# Side-chain swaps in a minibinder against a Ni/Fe hydrogenase

The target, from an Aquabacterium Ni/Fe hydrogenase: MSLWDQPPDRAPLLVIAIGNPARGDDGIGPALADRLQAWLASQPSTLSDQIEVLTTMQLSAEDVLDLTDRTHVLVIDAQATPSPHPAWTAVTAAPEGPAWTSHHLTPAHLLSLHARLLQAPPPPCTVLSVPGSDFTLGAPLSEAARLQVDLAWRALQAWLAPQLAHPANTALSP

The starting binder, 65 residues long: MSEREEERLELAYRVWEVLLEMEMRDLFEKVEEIGGDEEELEEMFREFAEDFEERLDRILERLER

Predicted complex (target, then binder):
Amino acid sequence: MSLWDQPPDRAPLLVIAIGNPARGDDGIGPALADRLQAWLASQPSTLSDQIEVLTTMQLSAEDVLDLTDRTHVLVIDAQATPSPHPAWTAVTAAPEGPAWTSHHLTPAHLLSLHARLLQAPPPPCTVLSVPGSDFTLGAPLSEAARLQVDLAWRALQAWLAPQLAHPANTALSP
Amino acid sequence: MSEREEERLELAYRVWEVLLEMEMRDLFEKVEEIGGDEEELEEMFREFAEDFEERLDRILERLER
């Protein structure tokens, strides 16, 4: 049961999974999106309506249109740097400067663009970085990446639970 | 048209304006780097025009979300 008197206009949590499933461990993001979507399909609509899941190969300026009316944005991305486990990073808008192209933005640049266009603070944003090791074109997920996806999925479920139980993205009121 | 639809349409227009500004800046920087090779300039302008058509389509798709 939702704690709200009426459903929000948009899902308050947006999850953007970044990755190319054709390039080995760059398929980590899409794999986690698939798990999240399957899990949401098994949930009541009062819960599943709180989360929207999008998959893209890269962030671009057009993605600002998906950021409006969110209480939180979660970005899931594979990390090529070795690490024993997935990591969580809070992201703030980048200072304006030389960006990549408008076709390829970092989460920080996307938040900066949102803030510029709306002249208001962007939604809070967190990146879940999941270690990959083999990004060969045509390769499946490596065995190590499959383990990292399992770890990330458990971490994601744990991260989601308090957010879905509270109407604001906080553990306690005042 | 609802207030919400108007806000989304206005945001889409602002995104289009920013994309145009960014792409024009990138285009001028590339023109300076090429240094007047007509063949490279023609190819670059053609790619530029095709890219803007594709981006408009992506913006329109997002308005349906």

The binder's two helices face a target site that combines acidic residues (Glu62, Asp63, Asp66), leucines (Leu65, Leu117, Leu118) and a loop from Ala99 to His103. All structures and binding effects here come from computation rather than measurement. Each candidate is compared with the parent sequence, the best design so far.

## Lysine in place of Arg4, isoleucine in place of Leu11

Arg4 forms salt bridges with target Asp9 and Asp69, while Leu11 rests against the target's leucines. Is this candidate a worse binder than the parent sequence?

No, it is predicted to bind about the same, and neither swap is kept. Lysine preserves the salt bridges, while isoleucine loses target Leu117.

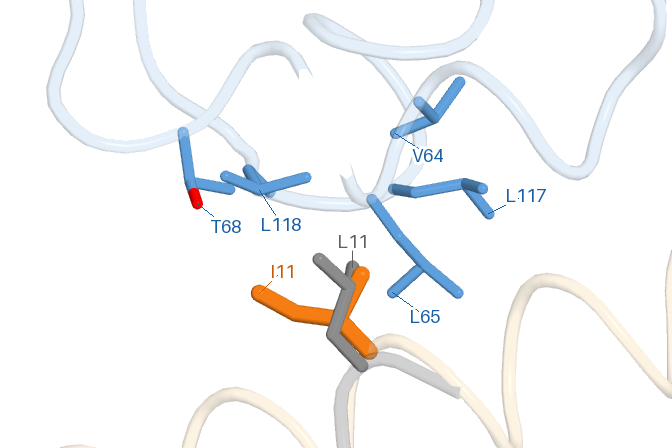
Isoleucine (orange) in place of Leu11 (gray), near target Leu65, Leu117 and Leu118 (blue). These views use one predicted model apiece and draw its polar contacts as dashes; only those that persist from model to model count as bonds in the text.

## Phenylalanine in place of Arg58

Arg58 forms a salt bridge with target Glu62. Does this swap make the binder stickier?

No, it is modelled as about equally sticky and is set aside. The ring still lies against target Glu62, suggesting this salt bridge is dispensable.

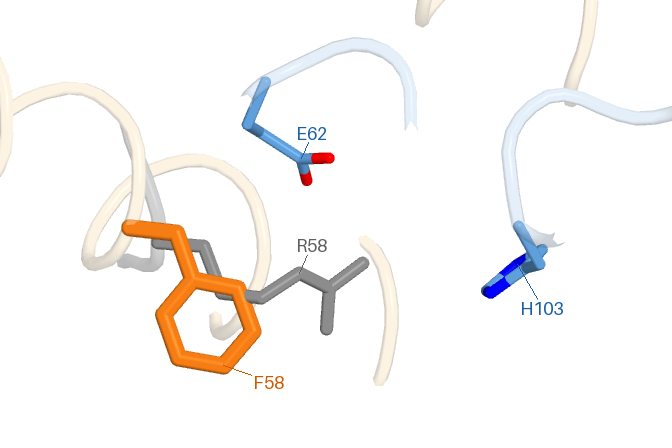
Phenylalanine in place of Arg58, near target Glu62 and His103.

## Lysine in place of Leu11, isoleucine in place of Arg55

Leu11 meets the target's leucines, and Arg55 bonds with target Glu62, Ser102 and His103. How do these swaps rate?

Most likely harmful, by prediction, so both are dropped. No reliable pose emerges; a charge among leucines or the loss of polar bonds could be responsible.

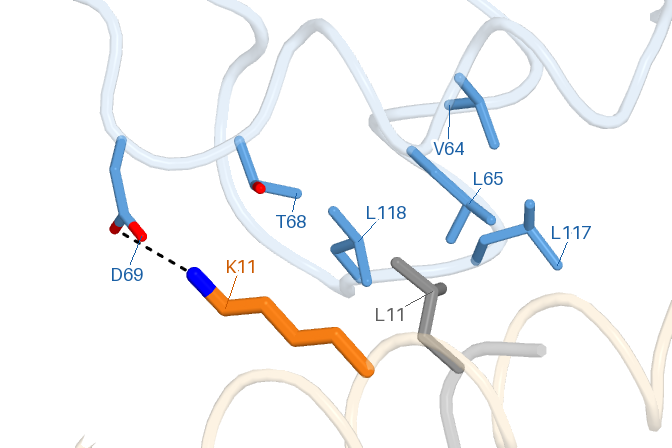
Lysine in place of Leu11, near target Leu65, Leu117 and Leu118.

## Phenylalanine in place of Arg14, glutamine in place of Glu23

Arg14 hydrogen-bonds to the backbone of target Leu117, and Glu23 to target Ser102. Are these swaps predicted to strengthen or weaken binding?

They are predicted to weaken it and are discarded. The binder's placement is too uncertain for contacts to explain why.

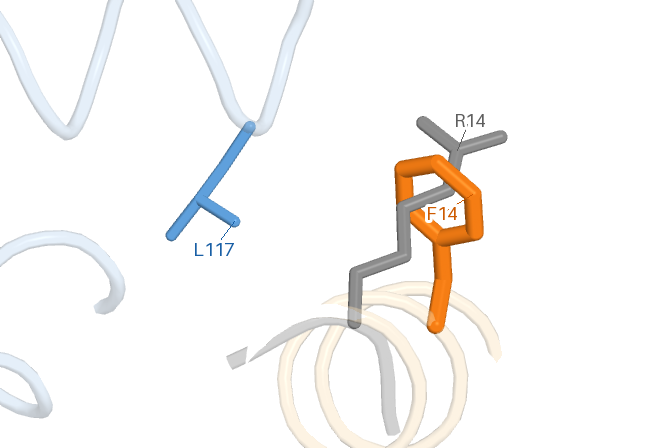
Phenylalanine in place of Arg14, near target Leu117.

## Lysine in place of Arg14

Arg14 donates its hydrogen bond to the backbone of target Leu117. Is the binder worse after this swap?

No, it is predicted to bind better, and Lys14 joins the parent sequence. Lysine keeps the bond and also nestles against that leucine, which may explain the gain. Elsewhere, binder Arg8 reaches target Thr68, and binder Leu11 reaches target Val64.

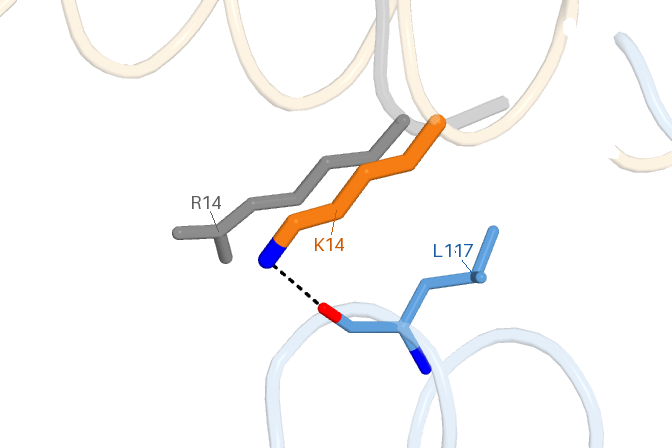
Lysine in place of Arg14, near target Leu117.

## Phenylalanine in place of Glu23, alanine in place of Arg58

Glu23 now only grazes target Ser102 and His103, while Arg58 pairs with target Glu62. Is this candidate stickier?

Yes, it is computed to be stickier, and both swaps carry forward. Ala58 touches target Glu62, while Phe23 finds no lasting partner. The contacts do not explain the gain or single out either swap.

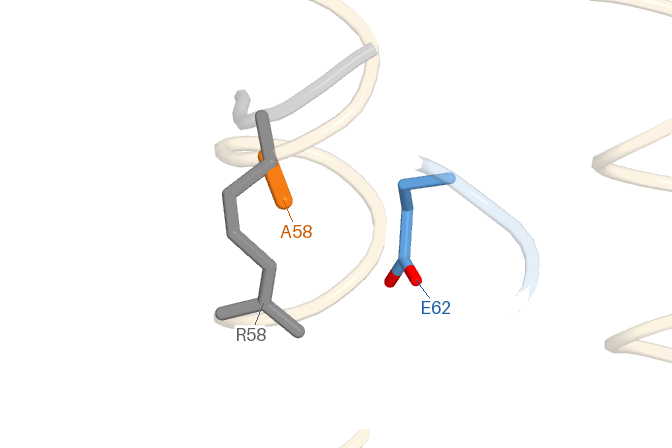
Alanine in place of Arg58, near target Glu62.

## Glutamine in place of Arg8, serine in place of Met22

Arg8 bonds to the backbone of target Leu65 and sits near the like-charged target Arg10. Met22 lies along target Trp100, Thr101 and Ser102. How does this pair rate?

Most likely beneficial, the prediction says, and both are kept. Gln8 holds the backbone bond and adds hydrogen bonding and packing with target Thr68. Ser22 only brushes the loop, but binder Arg55 gains a bond to the backbone of target Thr101. Less repulsion or a better-seated loop could each contribute.

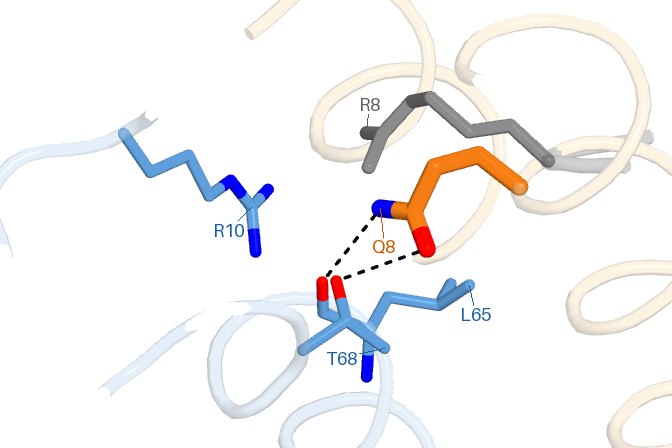
Glutamine in place of Arg8, near target Arg10, Leu65 and Thr68.

## Tyrosine in place of Gln8

Gln8 hydrogen-bonds to target Thr68 and the backbone of target Leu65. Should this swap strengthen or weaken binding?

It is predicted to weaken it, so Gln8 stays. Tyrosine keeps the backbone bond but loses target Thr68, suggesting that contact matters.

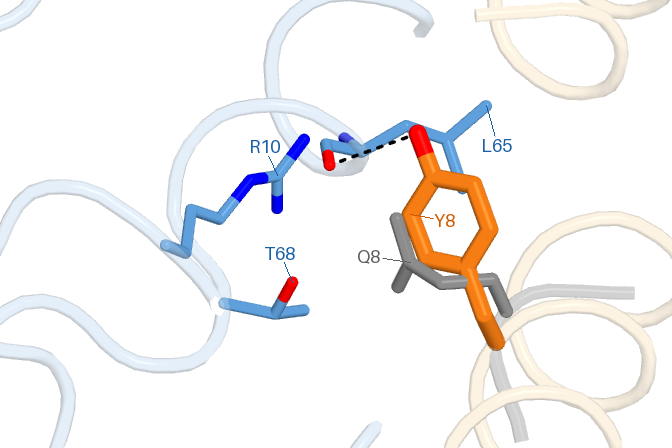
Tyrosine in place of Gln8, near target Arg10, Leu65 and Thr68.

## Phenylalanine in place of Gln8, histidine in place of Arg65

Gln8 links target Leu65 and Thr68; binder Arg65 touches target Leu54 and pairs with target Asp66. Is this candidate a worse binder?

Yes, it is predicted to bind worse and is dropped. Phe8 leans on target Leu65 without hydrogen bonds, and His65 gives up the salt bridge. Either loss could account for the result.

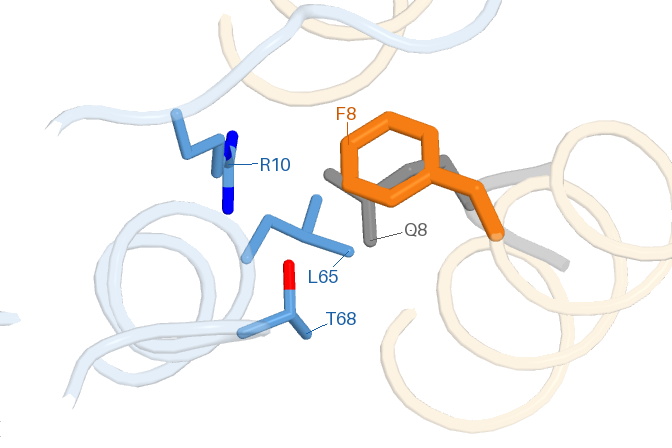
Phenylalanine in place of Gln8, near target Arg10, Leu65 and Thr68.

## Glutamate in place of Asp26

Asp26 hydrogen-bonds to target Thr101. Does this swap make the binder stickier?

Yes, it is modelled as stickier, and Glu26 enters the parent sequence. The bond persists, and both Glu26 and binder Arg55 now pack against that threonine. The extra methylene probably allows a snugger fit.

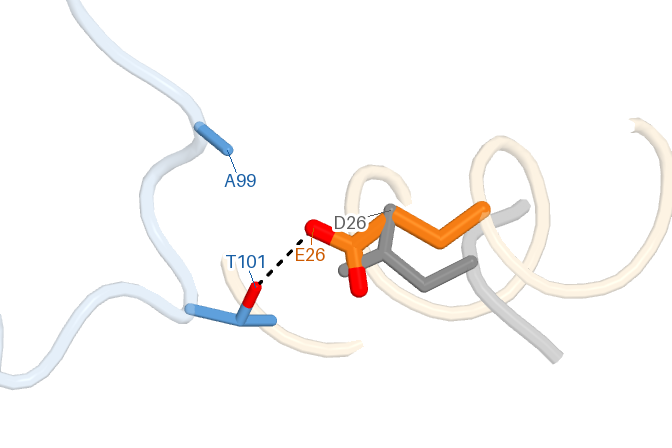
Glutamate in place of Asp26, near target Ala99 and Thr101.

## Glutamate in place of Val15, glutamine in place of Arg62

Val15 touches target Ala61, while binder Arg62 forms salt bridges with target Asp63 and Asp66. How do these swaps rate?

They are predicted to be very harmful and are discarded. No dependable pose appears, but making the binder more negative beside an acidic patch plausibly causes repulsion.

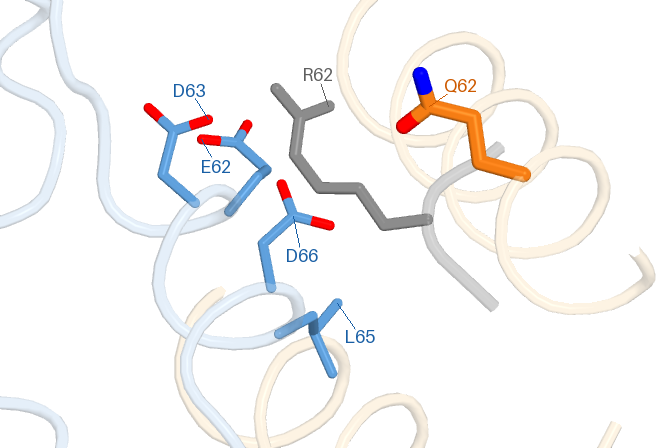
Glutamine in place of Arg62, overlaid on the parent sequence's pose, near target Glu62, Asp63 and Asp66.

## Phenylalanine in place of both Arg55 and Arg62

Arg55 pairs with target Glu62, and binder Arg62 with target Asp63 and Asp66. Is binding expected to strengthen or weaken?

It is expected to weaken greatly, so both arginines stay. The pose is unresolved; presumably nonpolar rings cannot replace polar bonds to the target's acids.

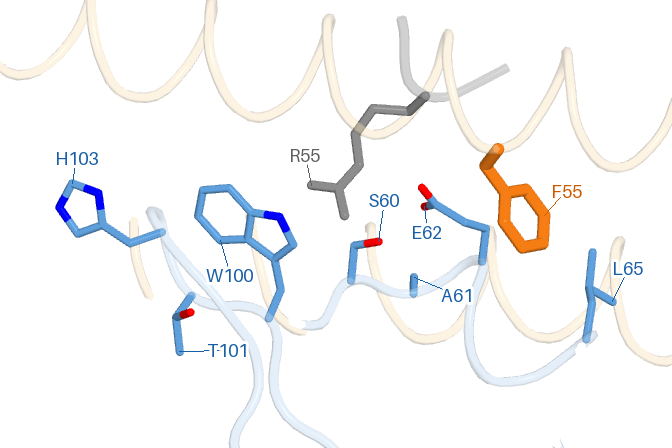
Phenylalanine in place of Arg55, near target Glu62, Thr101 and His103.

## Glutamate in place of Gln8, glutamine in place of Glu21

Gln8 bonds with target Leu65 and Thr68, while Glu21 hardly reaches target Arg116. Do these swaps leave a worse binder?

Yes, predicted binding is worse, and neither is kept. Glu8 trades its hydrogen bonds for a salt bridge with target Arg10, possibly a poor exchange. Gln21 has no stable contact and may share the blame.

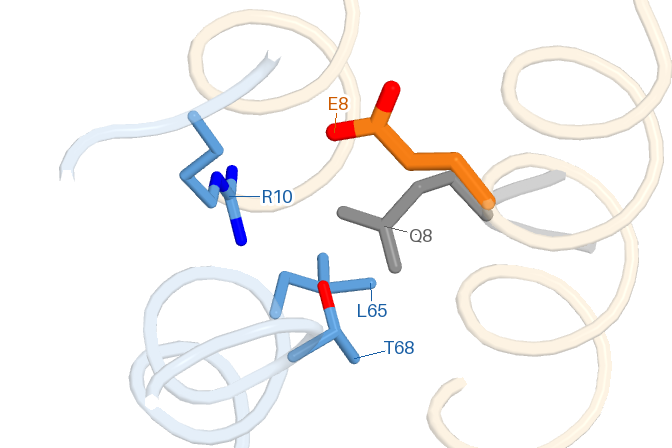
Glutamate in place of Gln8, near target Arg10, Leu65 and Thr68.

## Tyrosine in place of Gln8, methionine in place of Ala58

Gln8 engages target Leu65 and Thr68, and Ala58 sits against target Glu62. Is this candidate stickier?

No, it is computed to be far less sticky and is dropped. Tyrosine again loses target Thr68, while methionine still meets target Glu62. The contacts leave the size of the drop unexplained.

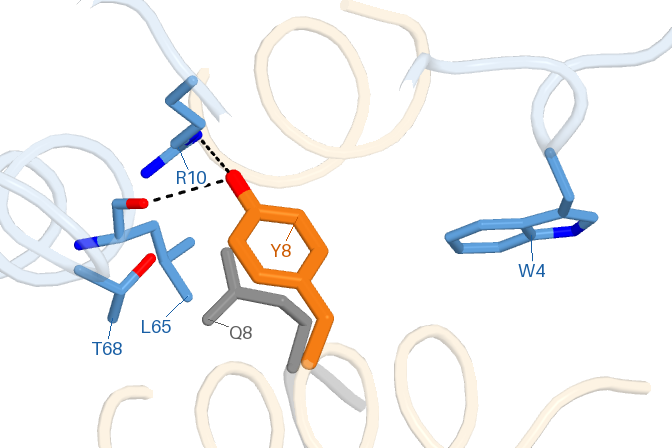
Tyrosine in place of Gln8, near target Trp4, Arg10, Leu65 and Thr68.

## Histidine in place of Arg55

Arg55 forms a salt bridge with target Glu62 and bonds to the backbone of target Thr101. How does this swap rate?

Most likely neutral, by prediction, so the parent sequence stands. Histidine keeps the backbone bond and hydrogen-bonds to target Glu62 and His103, apparently making up for the salt bridge.

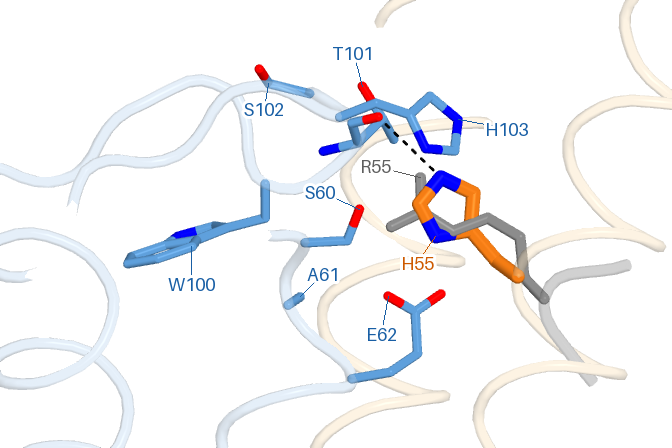
Histidine in place of Arg55, near target Glu62, Thr101 and His103.

## Glutamine in place of Arg4, tyrosine in place of Ile59

Arg4 now sits near target Arg10, while Ile59 presses against target Glu62 and Leu65. Should these swaps strengthen or weaken binding?

They are predicted to weaken it sharply and are discarded. Tyrosine may crowd the interface, but without a trustworthy pose or separate swaps, that remains a guess.

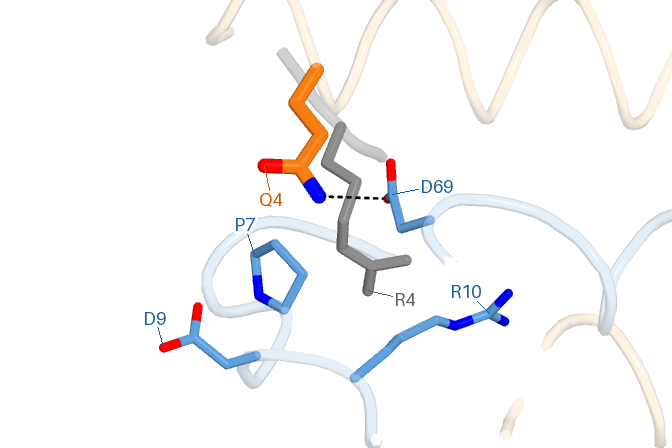
Glutamine in place of Arg4, near target Asp9, Arg10 and Asp69.

## Glutamine in place of Arg55

Arg55 spans target Glu62, Thr101 and His103. Is the binder worse after this swap?

Yes, it is predicted to bind far worse, and Arg55 stays. Glutamine only skims target Glu62 and His103. Binder Leu19 also loses its packing on target Thr101, and binder Glu26 its hydrogen bond there, suggesting that position 55 helps seat the loop.

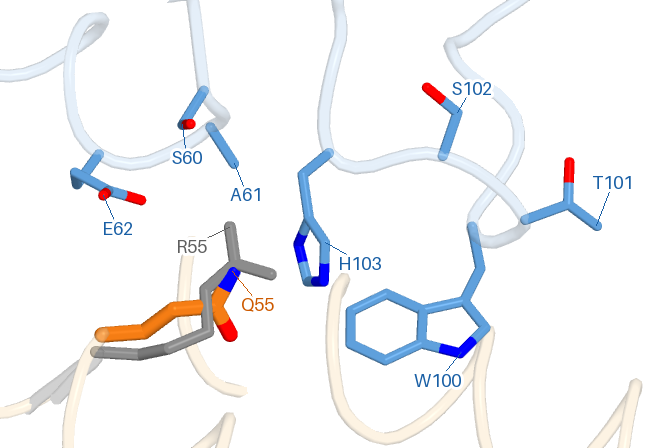
Glutamine in place of Arg55, near target Glu62, Thr101 and His103.

## Which design comes out best?

The best design carries Gln8, Lys14, Ser22, Phe23, Glu26 and Ala58. It is predicted to bind far better than the start, with a confidently modelled interface.

Its sequence: MSEREEEQLELAYKVWEVLLESFMRELFEKVEEIGGDEEELEEMFREFAEDFEERLDAILERLER

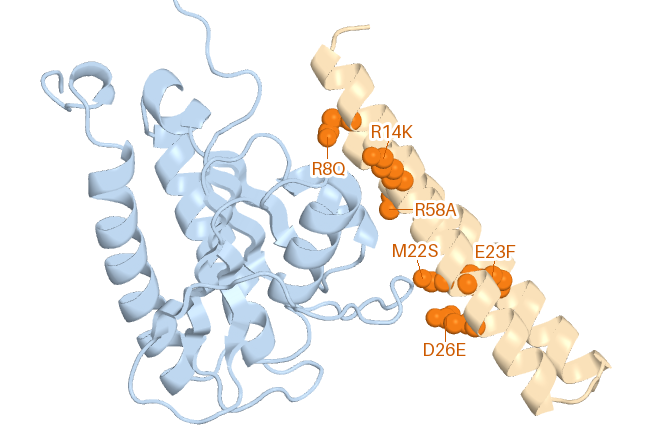
The final complex, with the target pale blue, the binder pale orange and the changed side chains as orange spheres.

## What does this target want from a binder?

The predictions favor polar bonds around a hydrophobic center. Binder Leu11, Ala12 and Ile59 cover target Leu65, with binder Val15, Val18 and Leu19 extending the packing toward the loop. Binder Arg62 and Arg65 supply positive charge to the acidic patch, though neither is varied alone.

On the binder, the predictions prefer glutamine at 8 for target Thr68, lysine at 14 for target Leu117, and glutamate at 26 for target Thr101. Position 55 does best linking target Glu62 to the loop, as arginine and histidine both do, while position 58 needs no salt bridge.

They disfavor tyrosine at binder position 8 and glutamine at 55. Paired swaps also argue, less directly, against phenylalanine or glutamate at 8, charges at 11 or 15, a bulky ring at 59, and giving up Arg62.